# Nanobody substitutions against the mitochondrial 10 kDa heat shock protein

Target, the mitochondrial 10 kDa heat shock protein of Opisthokonta: MAAVKRFRPLLDRVLVQRLSPETKTKSGLVIPEKAQEKVNEAKVVAVGAGGRNKGGEVVPVSVTIGDTVLVPEYGGTKLKFDDEDYVLLRDGDILGTFNS

Starting nanobody, numbered sequentially along its chain: QVQLQESGGGLVQAGGSLRLSCAASGSRSGFAIMGWYRQAPGKEREFVAGITVVGKTNYADSVKGRFTISRDNAKNTVYLQMNSLKPEDTAVYYCAVSTMFPPDLKALDEDDFDYWGQGTQVTVSS

Backbone model:
Amino acid sequence: MAAVKRFRPLLDRVLVQRLSPETKTKSGLVIPEKAQEKVNEAKVVAVGAGGRNKGGEVVPVSVTIGDTVLVPEYGGTKLKFDDEDYVLLRDGDILGTFNS
Amino acid sequence: QVQLQESGGGLVQAGGSLRLSCAASGSRSGFAIMGWYRQAPGKEREFVAGITVVGKTNYADSVKGRFTISRDNAKNTVYLQMNSLKPEDTAVYYCAVSTMFPPDLKALDEDDFDYWGQGTQVTVSS
Repeated sequence: MAAVKRFRPLLDRVLVQRLSPETKTKSGLVIPEKAQEKVNEAKVVAVGAGGRNKGGEVVPVSVTIGDTVLVPEYGGTKLKFDDEDYVLLRDGDILGTFNS
Repeated sequence: QVQLQESGGGLVQAGGSLRLSCAASGSRSGFAIMGWYRQAPGKEREFVAGITVVGKTNYADSVKGRFTISRDNAKNTVYLQMNSLKPEDTAVYYCAVSTMFPPDLKALDEDDFDYWGQGTQVTVSS
């Protein structure tokens, strides 16, 4: 498909973008890619409408677009849009929010 | 539901500045993109600027270097700082928002925005 498609997570899924790791020290020395720490903070960029409970009611996800969240070090489905990496997670896999 | 309130329009002399604001309310999820369009009398509505929740921006060529879009995610508010205004910038300015994540801002069109404001008039006198 040549056209760019918009993405909306289904159910209780949440799309996040990990914050950029540091690439240089405070003194300006370049940190090699292999020594860069994996950033476990991410920004929420899209959210699903929510999962359903036993009664069939929609339970909204726990986060909103724009939140900074703590995510697990591993897991989720990796997606790439416009040469940038994103991770699709379940709402229940998000560890916490940093209110801004 | 979602409501958009533009403010900051008005009359200004050429070379002047204005700052538009658009506060969005009524969304539980927030907005992945926010943007500005404008429509001059007798012309079709045209894209002015867009910004994603992660801060990526895109501008129409006619406003690059003069206008700056920004957003405050906590307030669900988008801003347009308009400097070096020209009579050709006279138009009704509309804010627009979407909850869908845009993989490429350069490919945005009007159909990508779910909600639109009522518009605010900007008039630039000679």

All structures and binding effects here are predictions, and none of these binders has been made or tested.

## Design 1

Q: In the starting nanobody, CDR1's Phe31 grazes target Ile65. What does histidine in its place do?

A: Predicted binding is essentially unchanged, so the start remains the baseline. His31 also grazes Ile65, and so marginal a contact probably does not need phenylalanine.

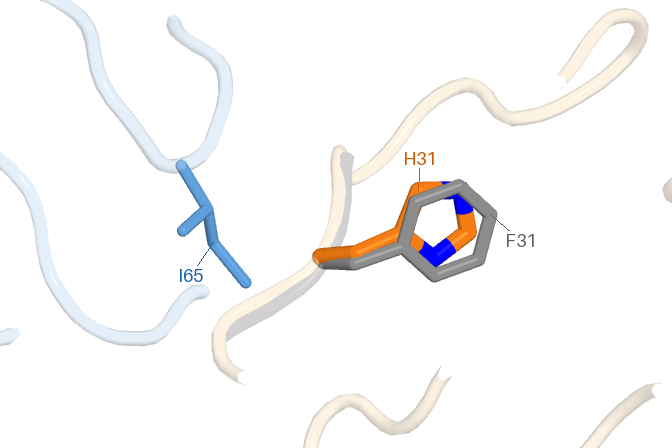
Histidine in place of Phe31 near target Ile65, with the old side chain gray, the new one orange and target residues blue. These views use one predicted model apiece and draw its polar contacts as dashes; the discussion ignores those that don't recur across predictions.

## Design 2

Q: CDR1's Ser29 makes a backbone hydrogen bond with target Ile65, while CDR3's Pro102 has no stable contact. What follows from arginine in place of Ser29 and valine in place of Pro102?

A: The design is predicted to bind more tightly and becomes the baseline. Arg29 keeps the backbone bond, lies against target Val47 and hydrogen-bonds to its backbone, despite target Arg8's positive charge nearby. Val102 brushes target Lys5 and Arg6. Arginine's reach may help, but the substitutions are not separated.

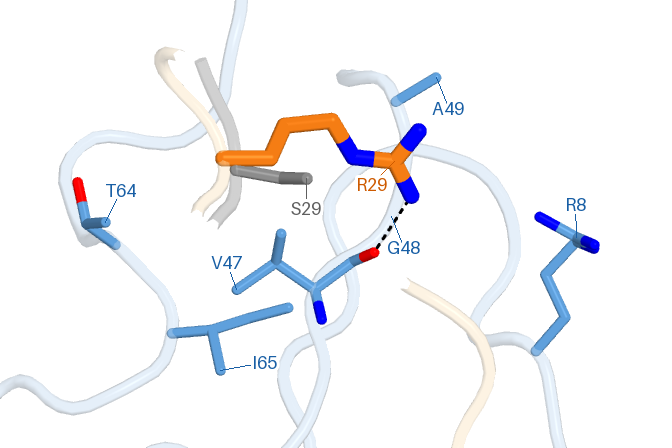
Arginine in place of Ser29, with target Arg8, Val47 and Ile65.

## Design 3

Q: How does asparagine fare in place of Phe31, which skims target Ile65?

A: The prediction is about level, and the baseline stays. Asn31 makes the same slight contact, suggesting that no ring is needed here.

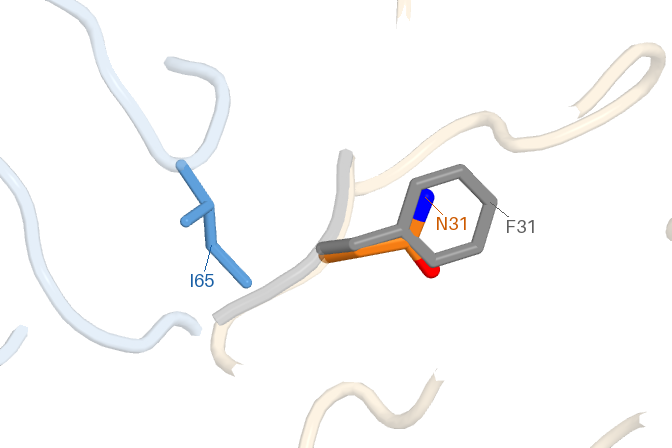
Asparagine in place of Phe31, beside target Ile65.

## Design 4

Q: CDR3's Phe101 makes a backbone hydrogen bond with target Phe7 and nestles against target Phe7, Leu15, Val45, Phe81 and Tyr86. What happens with valine in its place?

A: This is a predicted loss and is dropped. Val101 retains only the backbone bond. Although hydrophobic, it is probably too short to fill this pocket.

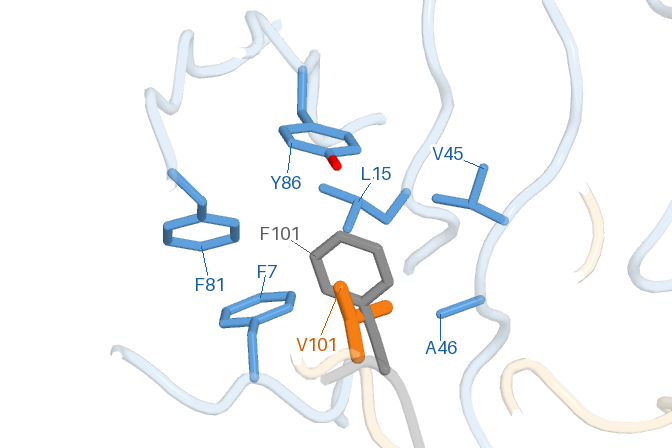
Valine in place of Phe101, among target Phe7, Leu15, Val45, Phe81 and Tyr86.

## Design 5

Q: What about serine in place of Phe101, in that same pocket?

A: The design comes out far behind in the prediction and is discarded. No reliable binding arrangement emerges. A small polar side chain presumably leaves the hydrophobic pocket empty.

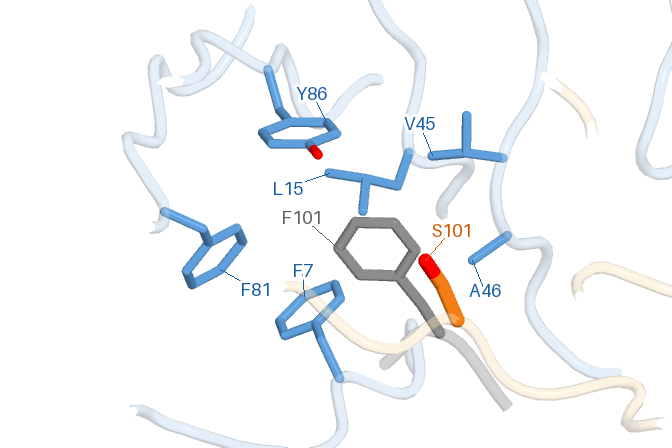
Serine in place of Phe101, with target Phe7, Leu15 and Tyr86.

## Design 6

Q: CDR2's Val54 rests against target Lys43, and Phe101 occupies the pocket. How do threonine in place of Val54 and isoleucine in place of Phe101 compare?

A: The predicted effect is negative, so neither is kept. Ile101 preserves most pocket contacts but misses target Phe81, while Thr54 only brushes target Gln17, Lys43 and Val45. Looser packing at either site could be responsible.

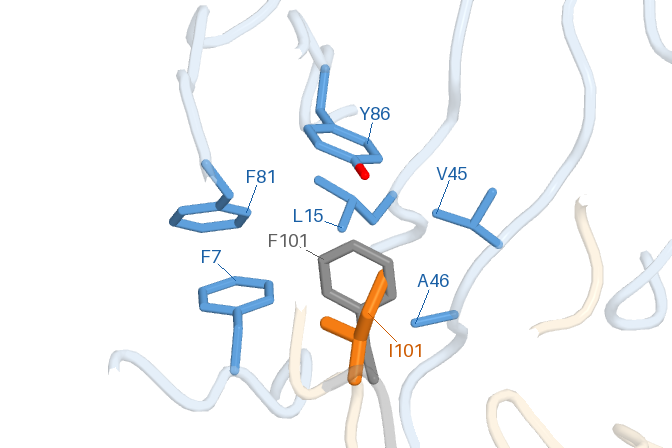
Isoleucine in place of Phe101, with target Leu15, Val45 and Phe81.

## Design 7

Q: In CDR3, Ala107 hydrogen-bonds through its backbone to target Arg6, which Asp109 grazes. What do aspartate in place of Ala107 and arginine in place of Asp109 bring?

A: They bring a predicted gain and form the new baseline. Asp107 keeps the bond and settles against target Lys5, whose positive charge may suit it. Arg109 lies against Arg6 despite their like charges. Neither can be credited alone.

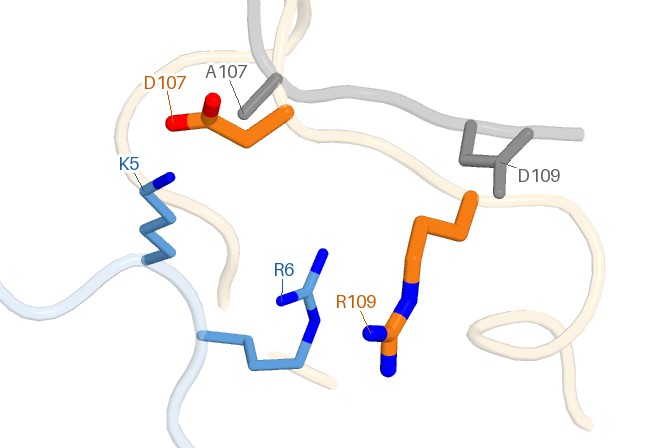
Aspartate in place of Ala107 and arginine in place of Asp109, with target Lys5 and Arg6.

## Design 8

Q: CDR1's Ala32 lightly touches target Val45 and Ile65, and Arg109 leans on target Arg6. What happens with serine in place of Ala32 and glycine in place of Arg109?

A: Predicted binding hardly moves, and the baseline stands. Ser32 hydrogen-bonds to Val45's backbone, while Gly109 scarcely reaches Arg6. The effects may be small or may cancel.

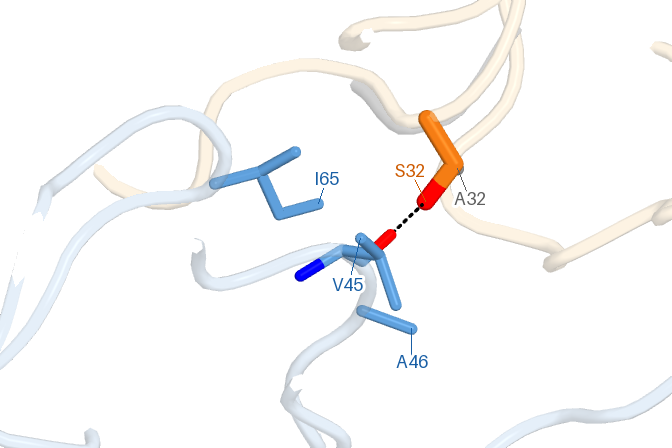
Serine in place of Ala32, near target Val45 and Ile65.

## Design 9

Q: CDR3's Thr99 hydrogen-bonds to target Arg8, and Phe101 fills the pocket. What comes of alanine in place of Thr99 and methionine in place of Phe101?

A: The design is predicted to bind much more weakly and is dropped. Ala99 loses the hydrogen bond. Met101 keeps its backbone bond and reaches target Leu15, Val45 and Phe81, but no longer packs against Phe7 or Tyr86. A flexible chain may replace the ring poorly, though alanine could contribute too.

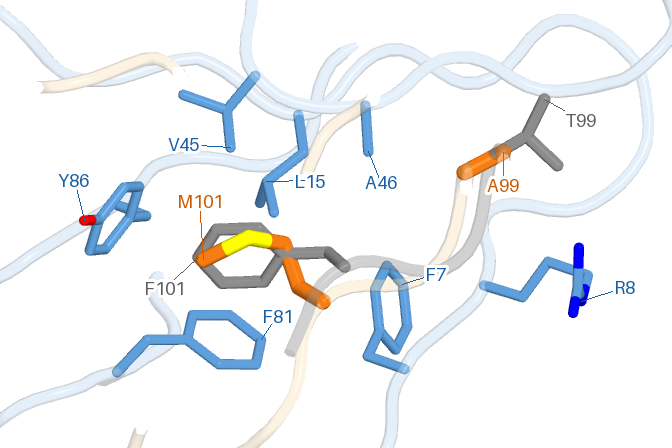
Alanine in place of Thr99 and methionine in place of Phe101, with target Phe7, Arg8 and Tyr86.

## Design 10

Q: CDR3's Asp104 sits near target Asp82, another negative charge. What does asparagine in its place do?

A: The predicted effect is neutral, leaving the baseline as it is. Asn104 removes the like-charge pairing and only grazes Asp82, so the repulsion probably costs little.

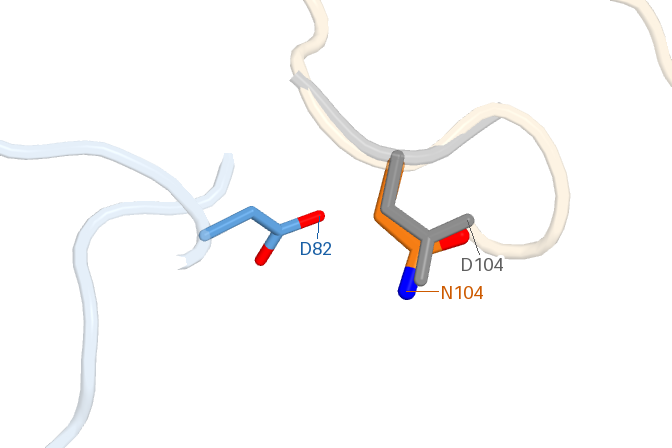
Asparagine in place of Asp104, beside target Asp82.

## Design 11

Q: Phe101 sits in the pocket, and CDR3's Pro103 rests on target Lys5 and Phe81. How do glutamate in place of Phe101 and arginine in place of Pro103 fare?

A: The result is a large predicted loss, and both are discarded. The binder finds no dependable placement. Charge in a hydrophobic pocket is probably costly, and losing proline may also loosen the loop.

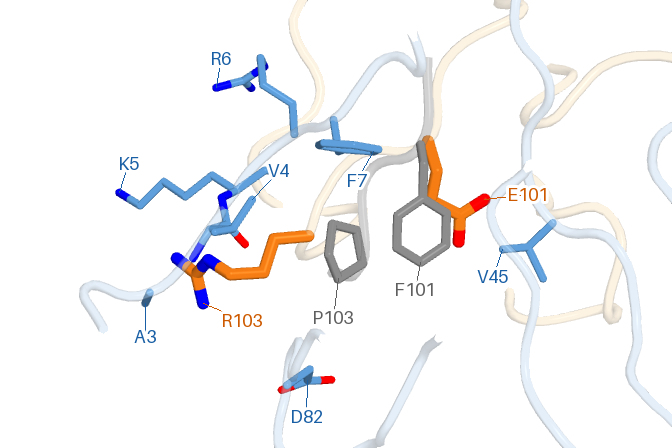
Glutamate in place of Phe101 and arginine in place of Pro103, overlaid on the baseline pose near target Lys5, Phe7 and Val45.

## Design 12

Q: Arg29 hydrogen-bonds to the backbones of target Val47 and Ile65, and CDR3's Asp114 forms a salt bridge with target Arg8. What follows from leucine in place of Arg29 and threonine in place of Asp114?

A: The pair comes out far behind in the prediction and is not kept. Leu29 retains the Ile65 bond and rests on Val47 without hydrogen-bonding to it. Thr114 has no lasting contact, and binder Thr99 also releases Arg8. These lost polar interactions plausibly share the cost.

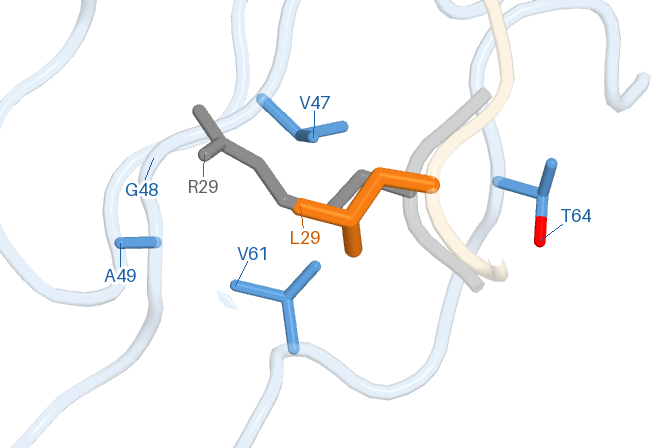
Leucine in place of Arg29, near target Val47 and Ala49.

## Design 13

Q: CDR1's Arg28 hydrogen-bonds through its backbone to target Thr64, and Asp114 pairs with target Arg8. What about histidine in place of Arg28 and phenylalanine in place of Asp114?

A: Predicted binding is weaker, so the baseline holds. His28 keeps the backbone bond, but Phe114 makes no stable contact, and binder Thr99 and Met100 lose theirs with Arg8. The missing salt bridge is a likely cause, though it is not isolated.

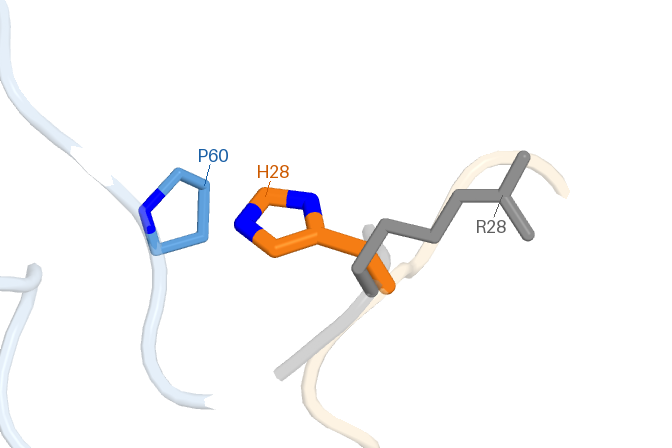
Histidine in place of Arg28, near target Pro60.

## Design 14

Q: In CDR3, Ser98 has no regular target contact, while Asp112 forms a salt bridge with target Arg6. What do leucine in place of Ser98 and isoleucine in place of Asp112 do?

A: The predicted effect is strongly negative, and both are dropped. Leu98 grazes Arg6. Ile112 meets target Val4 and bonds to Arg6 through its backbone, but cannot pair with its charge. Binder Arg28, Arg29 and Thr99 also lose hydrogen bonds, suggesting a wider shift from either substitution.

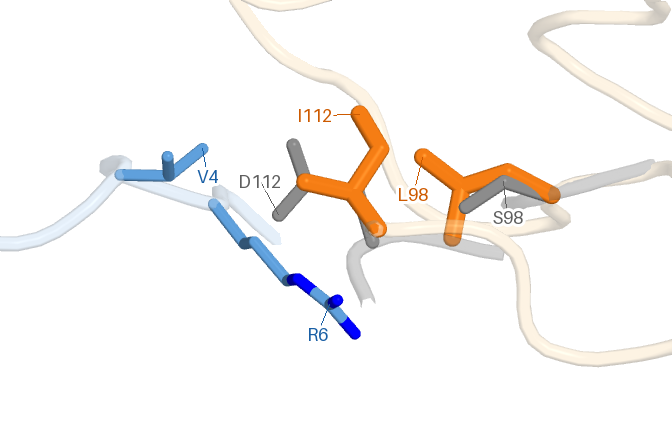
Leucine in place of Ser98 and isoleucine in place of Asp112, with the baseline overlaid on the new pose near target Val4 and Arg6.

## Design 15

Q: What happens with isoleucine in place of Phe31, at its light contact with target Ile65?

A: The design is predicted to bind more weakly and is set aside. Ile31 still grazes Ile65, but binder Arg28 and Thr99 lose hydrogen bonds. Since histidine and asparagine are tolerated, isoleucine's branching next to the backbone may disturb the loop.

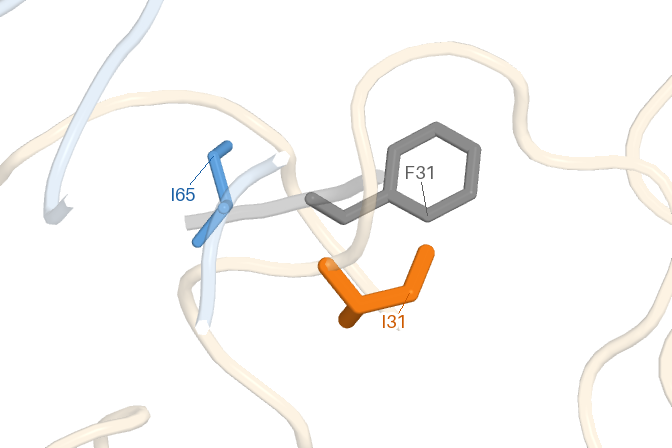
Isoleucine in place of Phe31, beside target Ile65.

## Design 16

Q: CDR1's Gly30 skims target Thr64 and Ile65, and Pro103 rests on target Lys5 and Phe81. How do alanine in place of Gly30 and leucine in place of Pro103 compare?

A: A large predicted loss rules the pair out. No trustworthy complex emerges, so contacts cannot explain it. Glycine and proline both have unusual backbone preferences, and either may shape its loop.

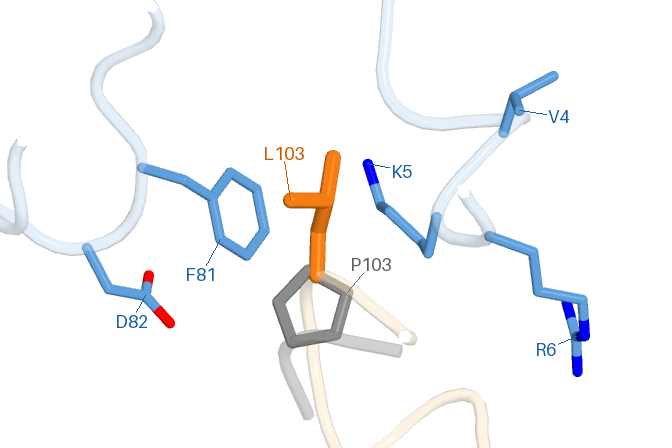
Leucine in place of Pro103, near target Lys5 and Phe81.

## Design 17

Q: Arg109 lies against the like-charged target Arg6. What does glutamate in its place do?

A: It comes out about even in the prediction, and arginine stays. Glu109 forms a salt bridge with Arg6, yet charge here seems to matter little, perhaps because binder Asp112 already pairs with that arginine.

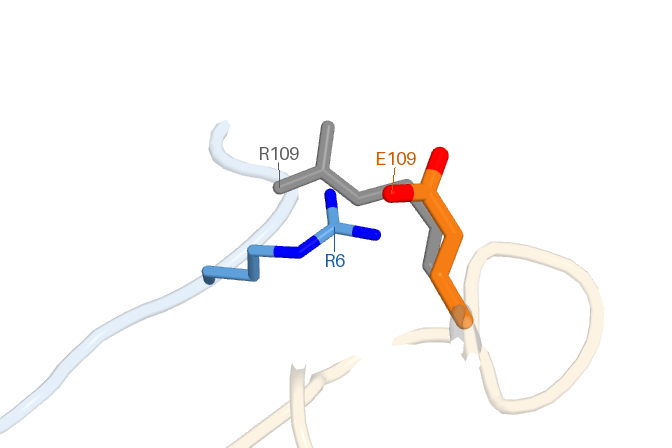
Glutamate in place of Arg109, beside target Arg6.

## Design 18

Q: Thr99 hydrogen-bonds to target Arg8. What follows from tyrosine in its place?

A: The design comes out ahead in the prediction and becomes the baseline. Tyr99 gives up that bond and only brushes target Arg8, Ala46 and Ile65, while binder Arg29 no longer sits close to Arg8. The contacts do not clearly explain the gain, but threonine's bond appears dispensable.

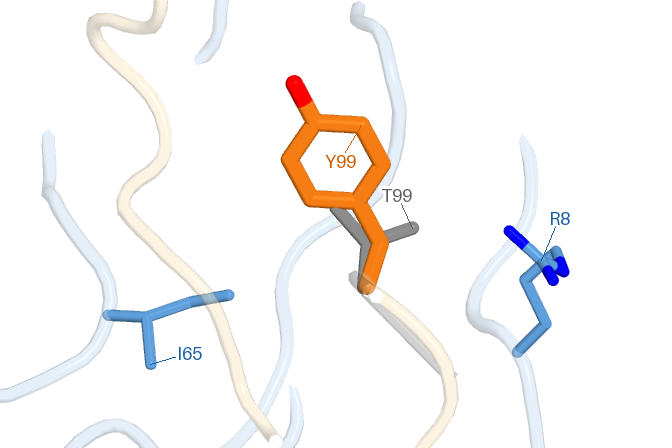
Tyrosine in place of Thr99, with target Arg8 and Ile65.

## Design 19

Q: Phe101 still fills the hydrophobic pocket. What does glutamate in its place do as the only substitution?

A: It is predicted to bind far more weakly and is discarded. Glutamate alone leaves the binder without a credible placement, probably because it removes the ring and brings charge to a nonpolar site.

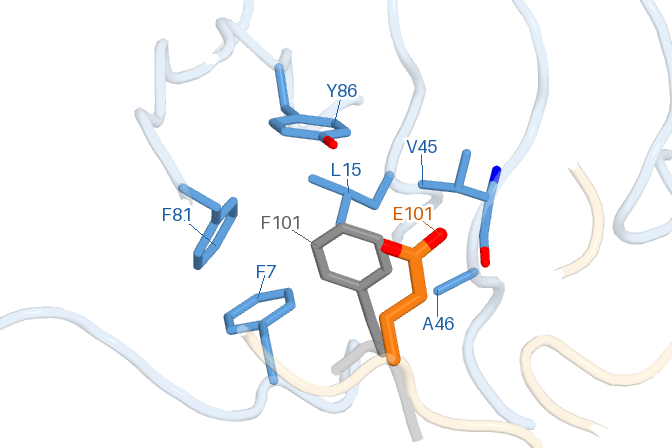
Glutamate in place of Phe101, overlaid on the baseline pose among target Phe7, Leu15, Phe81 and Tyr86.

## What this target wants

The best is design 18, which carries Arg29, Tyr99, Val102, Asp107 and Arg109. It is predicted to bind far more tightly than the start, with a confidently modelled interface.

Final nanobody: QVQLQESGGGLVQAGGSLRLSCAASGSRRGFAIMGWYRQAPGKEREFVAGITVVGKTNYADSVKGRFTISRDNAKNTVYLQMNSLKPEDTAVYYCAVSYMFVPDLKDLREDDFDYWGQGTQVTVSS

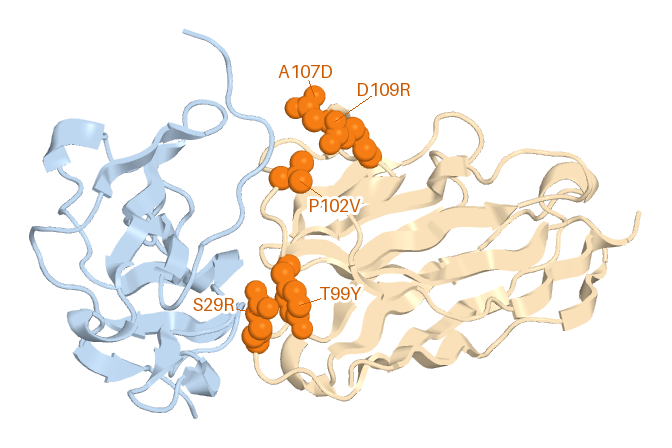
The final complex, with the target pale blue, the binder pale orange and side chains that differ from the start as orange spheres.

Above all, the predictions favor phenylalanine at binder position 101, in the target pocket of Phe7, Leu15, Val45, Phe81 and Tyr86. They favor tyrosine over threonine at 99 and, on evidence from paired substitutions, acidic residues at 112 and 114 facing target Arg6 and Arg8. Arg29, whose long side chain reaches target Val47, and Asp107, beside target Lys5, each belong to a favored pair. Binder Val53, Lys56 and Met100 also make contacts, but are never varied.

The predictions argue against small or acidic residues at 101, isoleucine at 31, and replacing Gly30 and Pro103 together. Relieving like charges at binder positions 104 and 109 brings no predicted benefit.